# Nanobody design against a GIY-YIG nuclease family protein

The target was a GIY-YIG nuclease family protein from Roseivirga pacifica.

Target sequence: MFFVYVLVSKVDLSTYVGFTSDLEARLKRHNAGETKSLRSKIPLVIAYYEAYRTQEMAIAREQELKKNRSAKERLFNRIFPNGPFV

Starting nanobody, numbered sequentially rather than by an antibody scheme: QVQLVESGGGLVQAGGSLRLSCAASGYTVSDRFHGWFRQAPGKEREGVAAMYGYGGYTLYADSVKGRFTISRDKGKNTVYLQMDSLKPEDTATYYCAAGGEDDPGGNYKQWGQGTQVTVSS

This is the structural model for those sequences.
Amino acid sequence: MFFVYVLVSKVDLSTYVGFTSDLEARLKRHNAGETKSLRSKIPLVIAYYEAYRTQEMAIAREQELKKNRSAKERLFNRIFPNGPFV
Amino acid sequence: QVQLVESGGGLVQAGGSLRLSCAASGYTVSDRFHGWFRQAPGKEREGVAAMYGYGGYTLYADSVKGRFTISRDKGKNTVYLQMDSLKPEDTATYYCAAGGEDDPGGNYKQWGQGTQVTVSS
Repeated sequence: MFFVYVLVSKVDLSTYVGFTSDLEARLKRHNAGETKSLRSKIPLVIAYYEAYRTQEMAIAREQELKKNRSAKERLFNRIFPNGPFV
Repeated sequence: QVQLVESGGGLVQAGGSLRLSCAASGYTVSDRFHGWFRQAPGKEREGVAAMYGYGGYTLYADSVKGRFTISRDKGKNTVYLQMDSLKPEDTATYYCAAGGEDDPGGNYKQWGQGTQVTVSS
């Protein structure tokens, strides 16, 4: 299985979209500082993931979430609570 | 050209409430994500609450969840932080921040000057 995941930074509450075949190993590498762009945002936690049977499917979904603002916003509206007075 | 101006800070007793305002200009508040941050003397700046996108979905730090509420008013182009059940540990300078036009959740690009909140016991 190949996973597309969303991380949230405990430091600044920003989000990051990625893909991996091993969620636990990938999260550990992020929190060890191996992703330069995320070093200032550690610790990171997994807020959401989706599983795909092929790497190609996971890559296509990751690219959609990174490149298509509407797709990302639709996902984030489902997985993060809205304020009561929007 | 983008500006963020905070207001609403002050001195309040523990258990009290304050509402911080962040007036935005140069863009529409629903077009970017926003965060509230705080920094106490001798401590690193930390994220407190964030709000993102047209749907206005929200994230909170565990230390303020259930006590603080981020919101916005599109008509006034303003982002708010309602702070209830305040504790002395909430004493800090509070900053409003906004993401960039093309960065819908990654990095904060604009910052206000900050407003002081002091919670006395």

None of these binders was made or tested, so every structure and binding effect is a prediction.

1. The predicted outcome of S30Y+L59A was a loss of binding. Binder Leu59, in CDR2, had packed against target Val8 and Phe80, while Ser30 only grazed target Arg69. The variant could not be placed reliably on the target. Alanine may have been too short for that hydrophobic patch, though the swaps were not separated.

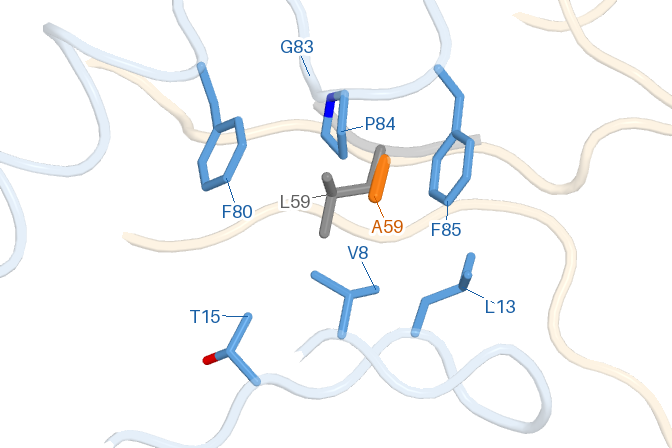
L59A beside target Val8, Leu13 and Phe80, with the old side chain gray, the new one orange and target residues blue. These views use one predicted model apiece and draw its polar contacts as dashes; the discussion ignores those that don't recur across predictions.

2. The D31Y+P104E+G106S variant was predicted to bind about as well as the parent sequence, which was retained. In CDR3, Glu104 formed a salt bridge with target Arg69, but binder positions 31 and 106 lost their backbone hydrogen bonds to target Arg69 and Lys41, respectively. Gains and losses may have cancelled.

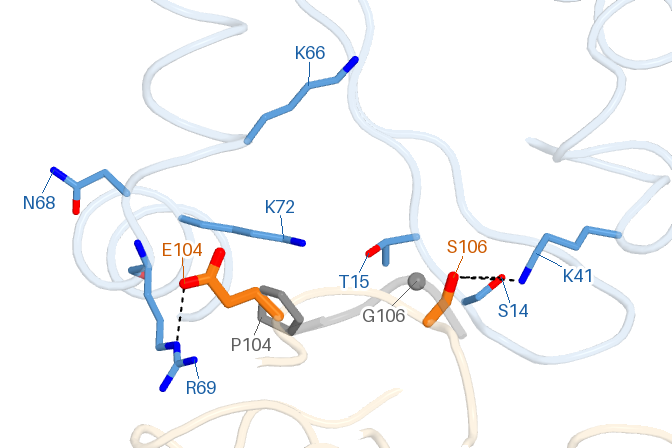
P104E+G106S with target Ser14, Lys41, Arg69 and Lys72.

3. The L59I+Y108W variant showed improved predicted binding and became the parent sequence. Ile59 kept leucine's contacts with target Val8 and Phe80 and added Leu13, while Trp108 met target Asp12 as tyrosine had. The binder also gained contacts with target Gly83 and Pro84. Isoleucine's branching may have fitted the patch better, but either swap could have contributed.

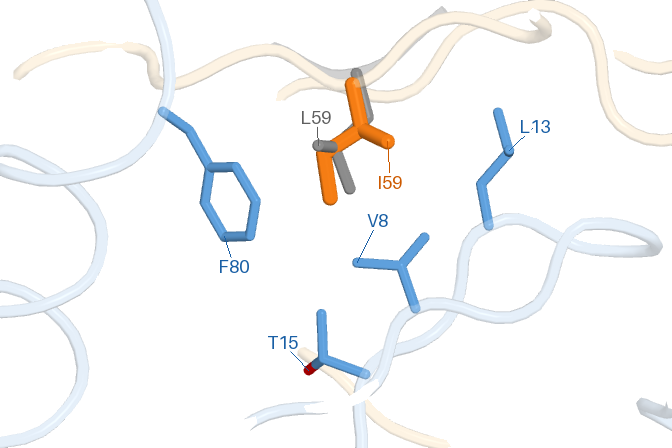
L59I among target Val8, Leu13, Thr15 and Phe80.

4. For Y54N+I59G, the computed outcome was a large loss of binding. The backbone of Tyr54 had hydrogen-bonded to target Glu73, and Ile59 had covered target Val8, Leu13 and Phe80. No dependable complex emerged for the variant. Glycine has no side chain, so it probably left that patch uncovered.

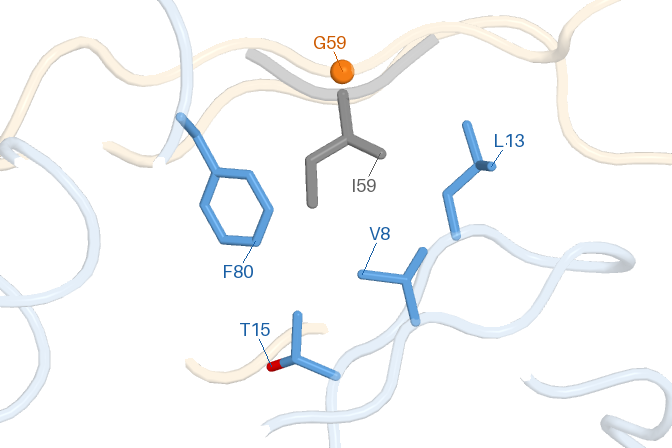
I59G overlaid on the parent's pose, with target Val8, Leu13 and Phe80.

5. The G56P+Y57I variant was a weaker predicted binder than the parent sequence. Gly56 had shared a backbone hydrogen bond with target Gly83, and Tyr57 had rested against target Phe76, Asn77 and Phe80. The variant's placement was uncertain. Proline restricts the backbone and isoleucine lacks an aromatic ring, so either could have disturbed the fit.

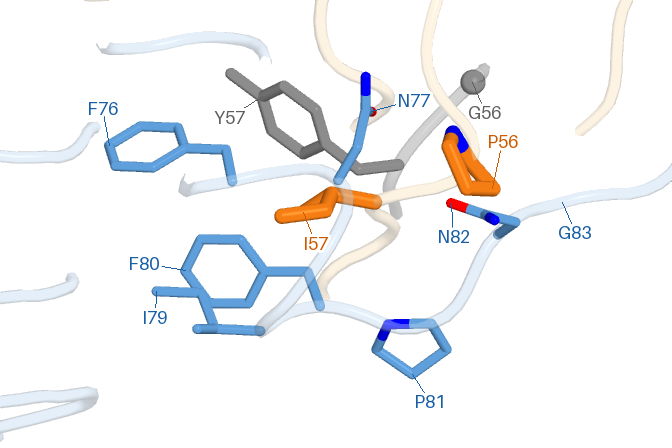
G56P+Y57I overlaid on the parent's pose, with target Phe76, Asn77, Phe80 and Gly83.

6. The M51G+E101D variant showed better modelled binding and was carried forward. Met51 had leaned on target Gly83, whereas Gly51 only brushed target Phe85, and neither acid at 101 made a lasting contact. Binder Tyr52 gained a hydrogen bond to the backbone of target Leu13, and Thr58 moved its bonds from target Pro81 to Asn82 and Gly83. CDR2 may have resettled, since the swapped residues' own contacts did not explain the gain.

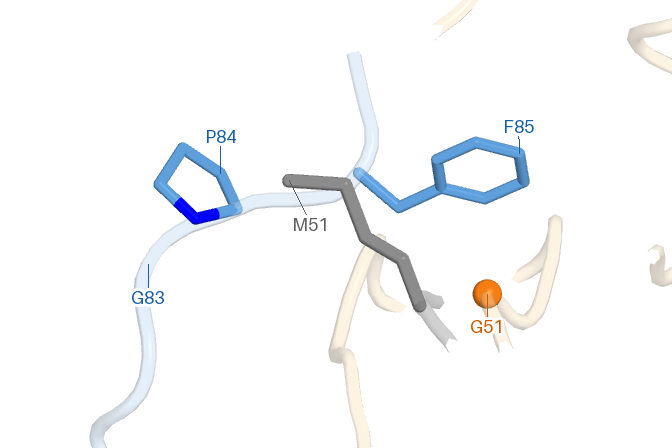
M51G next to target Gly83, Pro84 and Phe85.

7. The predicted result of Y52W+Y57D+G106T was a large drop in binding. Tyr52 and Gly106 had hydrogen-bonded to target Leu13 and Lys41, and Tyr57 had lain against target Phe76, Asn77 and Phe80. The variant had no convincing bound arrangement. A charged aspartate plausibly suited the phenylalanines poorly, although the other swaps may also have hurt.

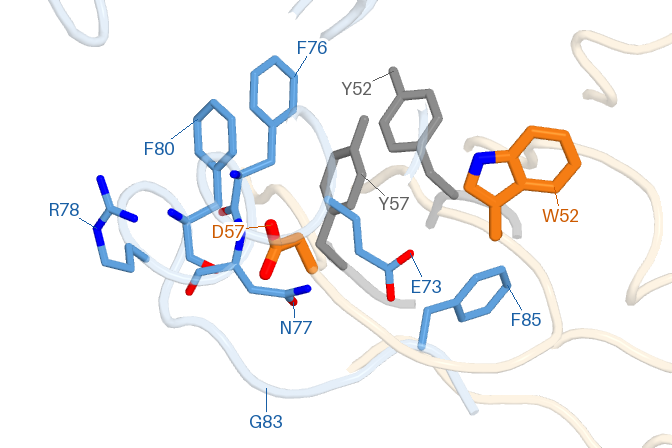
Y52W+Y57D overlaid on the parent's pose, with target Glu73, Phe76, Asn77 and Phe80.

8. The G55S+G106L variant was about level with the parent sequence in predicted binding and was not kept. Ser55 added a side-chain hydrogen bond to target Glu73 but lost glycine's bond to target Asn77. Leu106 preserved the bond to target Lys41, which came from the binder's backbone and so apparently did not require glycine.

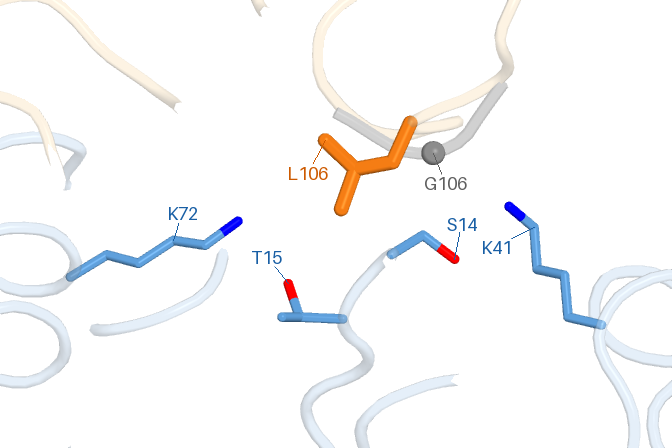
G106L near target Ser14, Thr15, Lys41 and Lys72.

9. The A50M variant showed reduced predicted binding. Methionine touched target Leu13 as alanine had, while binder Thr58 lost its backbone hydrogen bond to target Asn82. The longer side chain found no new partner and may have nudged CDR2 out of position.

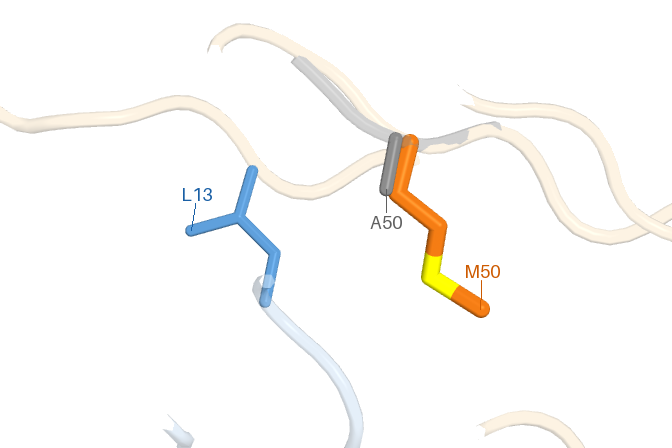
A50M beside target Leu13.

10. The outcome of Y54R was a predicted improvement in binding, and the swap was kept. Tyr54 had only skimmed target Arg69 and Glu73, whereas Arg54 made a salt bridge and a backbone hydrogen bond with that glutamate. Charge pairing probably helped, though binder Thr58 also shifted back to target Pro81 and binder Thr69 reached target Pro84.

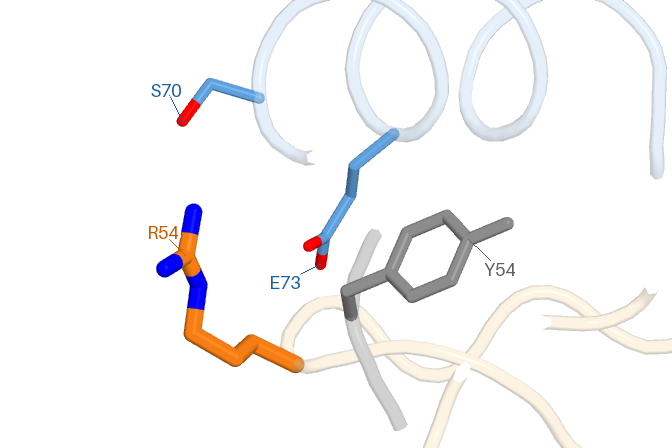
Y54R with target Ser70 and Glu73, the earlier binder overlaid on the new pose.

11. The Y52F+I59V variant was expected to bind more weakly than the parent sequence. Lacking a hydroxyl, Phe52 lost the hydrogen bond to the backbone of target Leu13. The shorter Val59 still met target Leu13 and Phe80 but no longer reached Val8. Either loss could have mattered.

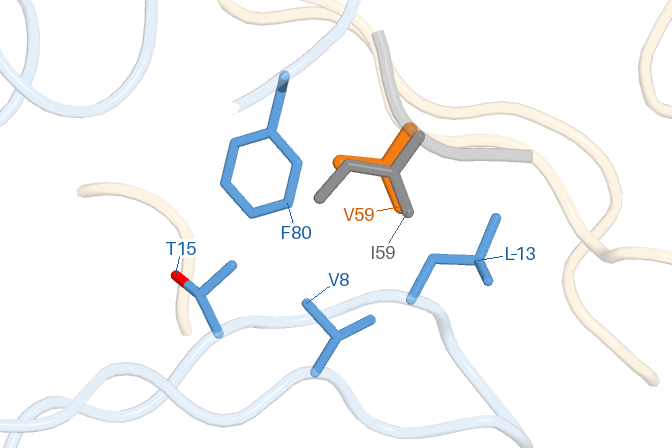
I59V among target Val8, Leu13, Thr15 and Phe80.

12. The G55Y+Y57R variant showed greatly reduced modelled binding. Tyr55 lay against target Glu73 and Asn77 but gave up the backbone bond to Glu73. Arg57 hydrogen-bonded to target Asn77 and Asn82, yet both it and binder Pro104 lost touch with target Phe76. The added polar contacts apparently could not make up for what was lost.

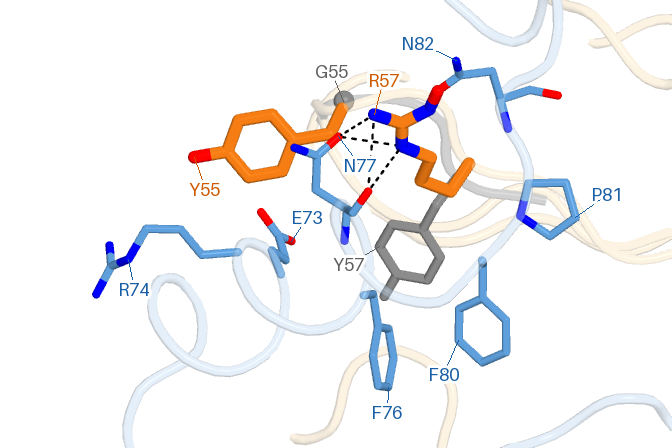
G55Y+Y57R with target Glu73, Phe76, Asn77, Phe80 and Asn82.

13. For R54Q+I59F, the prediction was a large loss of binding. Arg54 had paired with target Glu73 and Ile59 had fitted against target Val8, Leu13 and Phe80, but the variant could not be positioned with confidence. Neutral glutamine cannot form a salt bridge, and phenylalanine may have been too bulky for the patch.

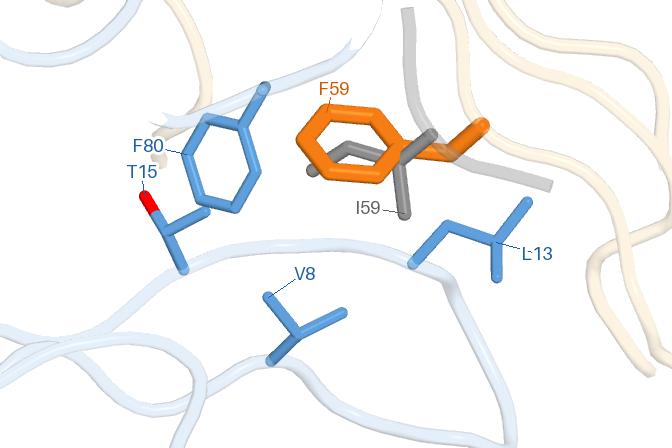
I59F with target Val8, Leu13, Thr15 and Phe80.

14. The Y52M+P104L variant differed little from the parent sequence in predicted binding and was not adopted. Met52 traded the bond to target Leu13 for packing against target Gly83 and Phe85. Leu104 lost proline's contacts with target Thr15 and Phe76, kept Lys72 and added Arg69. The new packing may have offset the lost bonds.

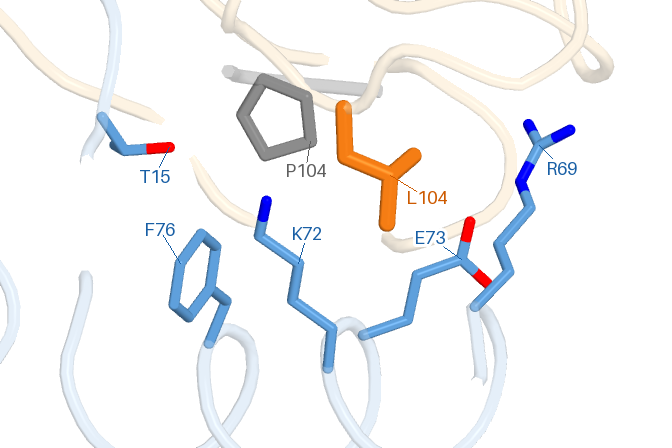
P104L near target Thr15, Arg69, Lys72 and Phe76.

15. The A50M variant, now on a parent sequence carrying Arg54, again showed weaker computed binding. Met50 still touched only target Leu13, and this time binder Tyr52 lost its hydrogen bond to that residue. As in round 9, the extra bulk seemed to unsettle a nearby contact.

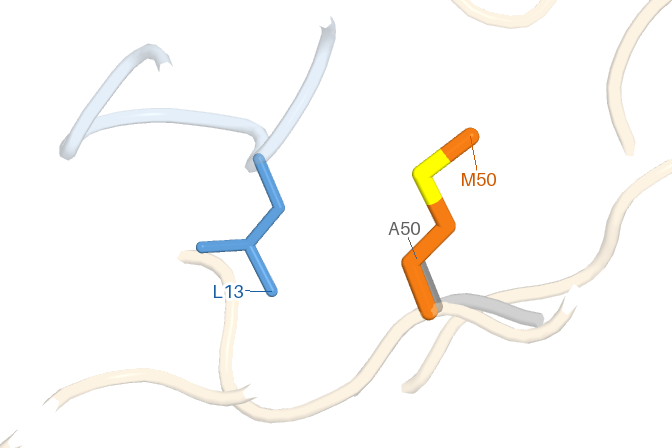
A50M with target Leu13.

16. The modelled outcome of A50R+I59V+G105I was a steep fall in binding. Arg50 extended from target Leu13 to Ser14, and Ile105 packed against target Thr15 and Tyr16, where glycine had made little contact. However, Val59 again missed target Val8, and binder Tyr52, Thr69 and Pro104 lost contacts. Placing a charge against a leucine may have added to the cost.

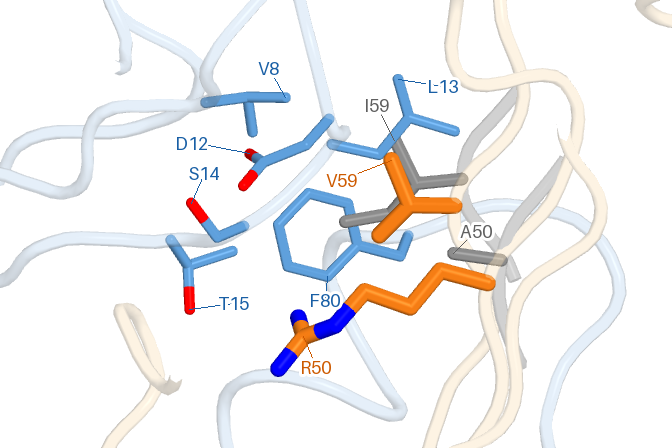
A50R+I59V with target Val8, Leu13, Ser14 and Phe80.

17. The R32Y+A50M+G106P variant was a stronger predicted binder than the parent sequence and replaced it. Gly106 had only grazed target Ser14 and Lys41, whereas Pro106 packed against the serine and made a backbone hydrogen bond to the lysine. Met50 stayed on target Leu13, and position 32 had no stable contact before or after. Binder Arg54 lost its salt bridge and sat near the like-charged target Arg69. Proline may have steadied CDR3 enough to compensate, but its effect was not isolated.

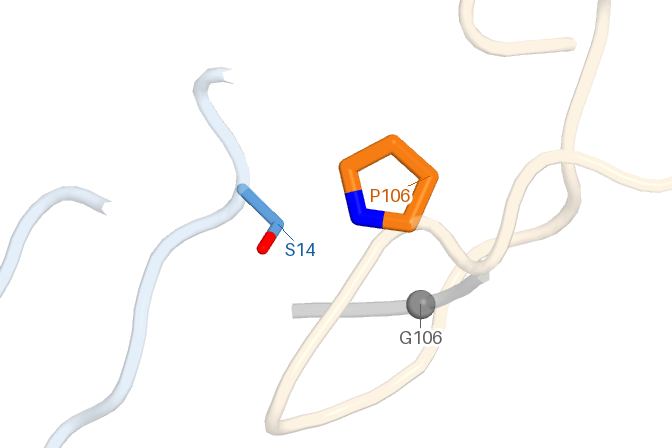
G106P beside target Ser14.

The best design came from round 17 and was predicted to bind far better than the start, with a confidently modelled interface. It carried R32Y+A50M+M51G+Y54R+L59I+E101D+G106P+Y108W.

Final sequence: QVQLVESGGGLVQAGGSLRLSCAASGYTVSDYFHGWFRQAPGKEREGVAMGYGRGGYTIYADSVKGRFTISRDKGKNTVYLQMDSLKPEDTATYYCAAGGDDDPGPNWKQWGQGTQVTVSS

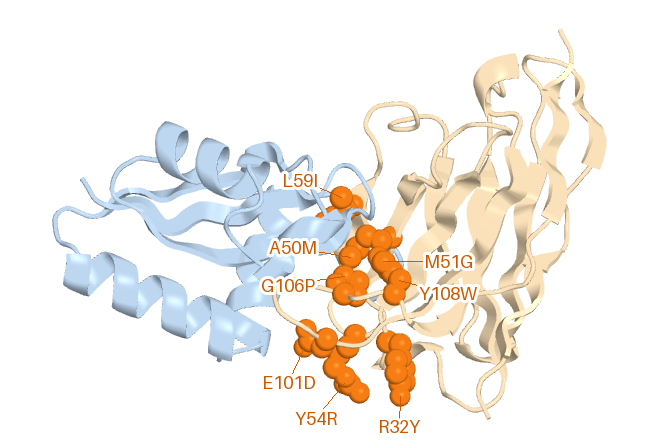
The whole final complex, with the target pale blue, the binder pale orange and side chains that differ from the start as orange spheres.

The predictions favored two hydrophobic anchors in CDR2: isoleucine at 59 against target Val8, Leu13 and Phe80, and tyrosine at 57 against target Phe76, Asn77 and Phe80. Variants with Ala, Gly, Val or Phe at 59, or Ile, Asp or Arg at 57, all fared worse, although each carried other swaps too.

CDR3 supplied much of the final polar contact. Its acids Asp101 and Asp103 paired with target Arg69 and Lys66, the backbones of Gly105 and Pro106 bonded to target Thr15 and Lys41, and aromatic Trp108 joined framework Phe37 against target Asp12. Binder Pro104 added packing against target Tyr16 and Leu38.

Arginine at 54 helped when it faced target Glu73, though that salt bridge did not persist. Methionine at 50 was unfavorable alone and succeeded only in combination. Overall, the predictions favored keeping both anchors and the CDR3 backbone bonds, and disfavored resizing position 59, removing the ring at 57 or simply adding bulk at 50.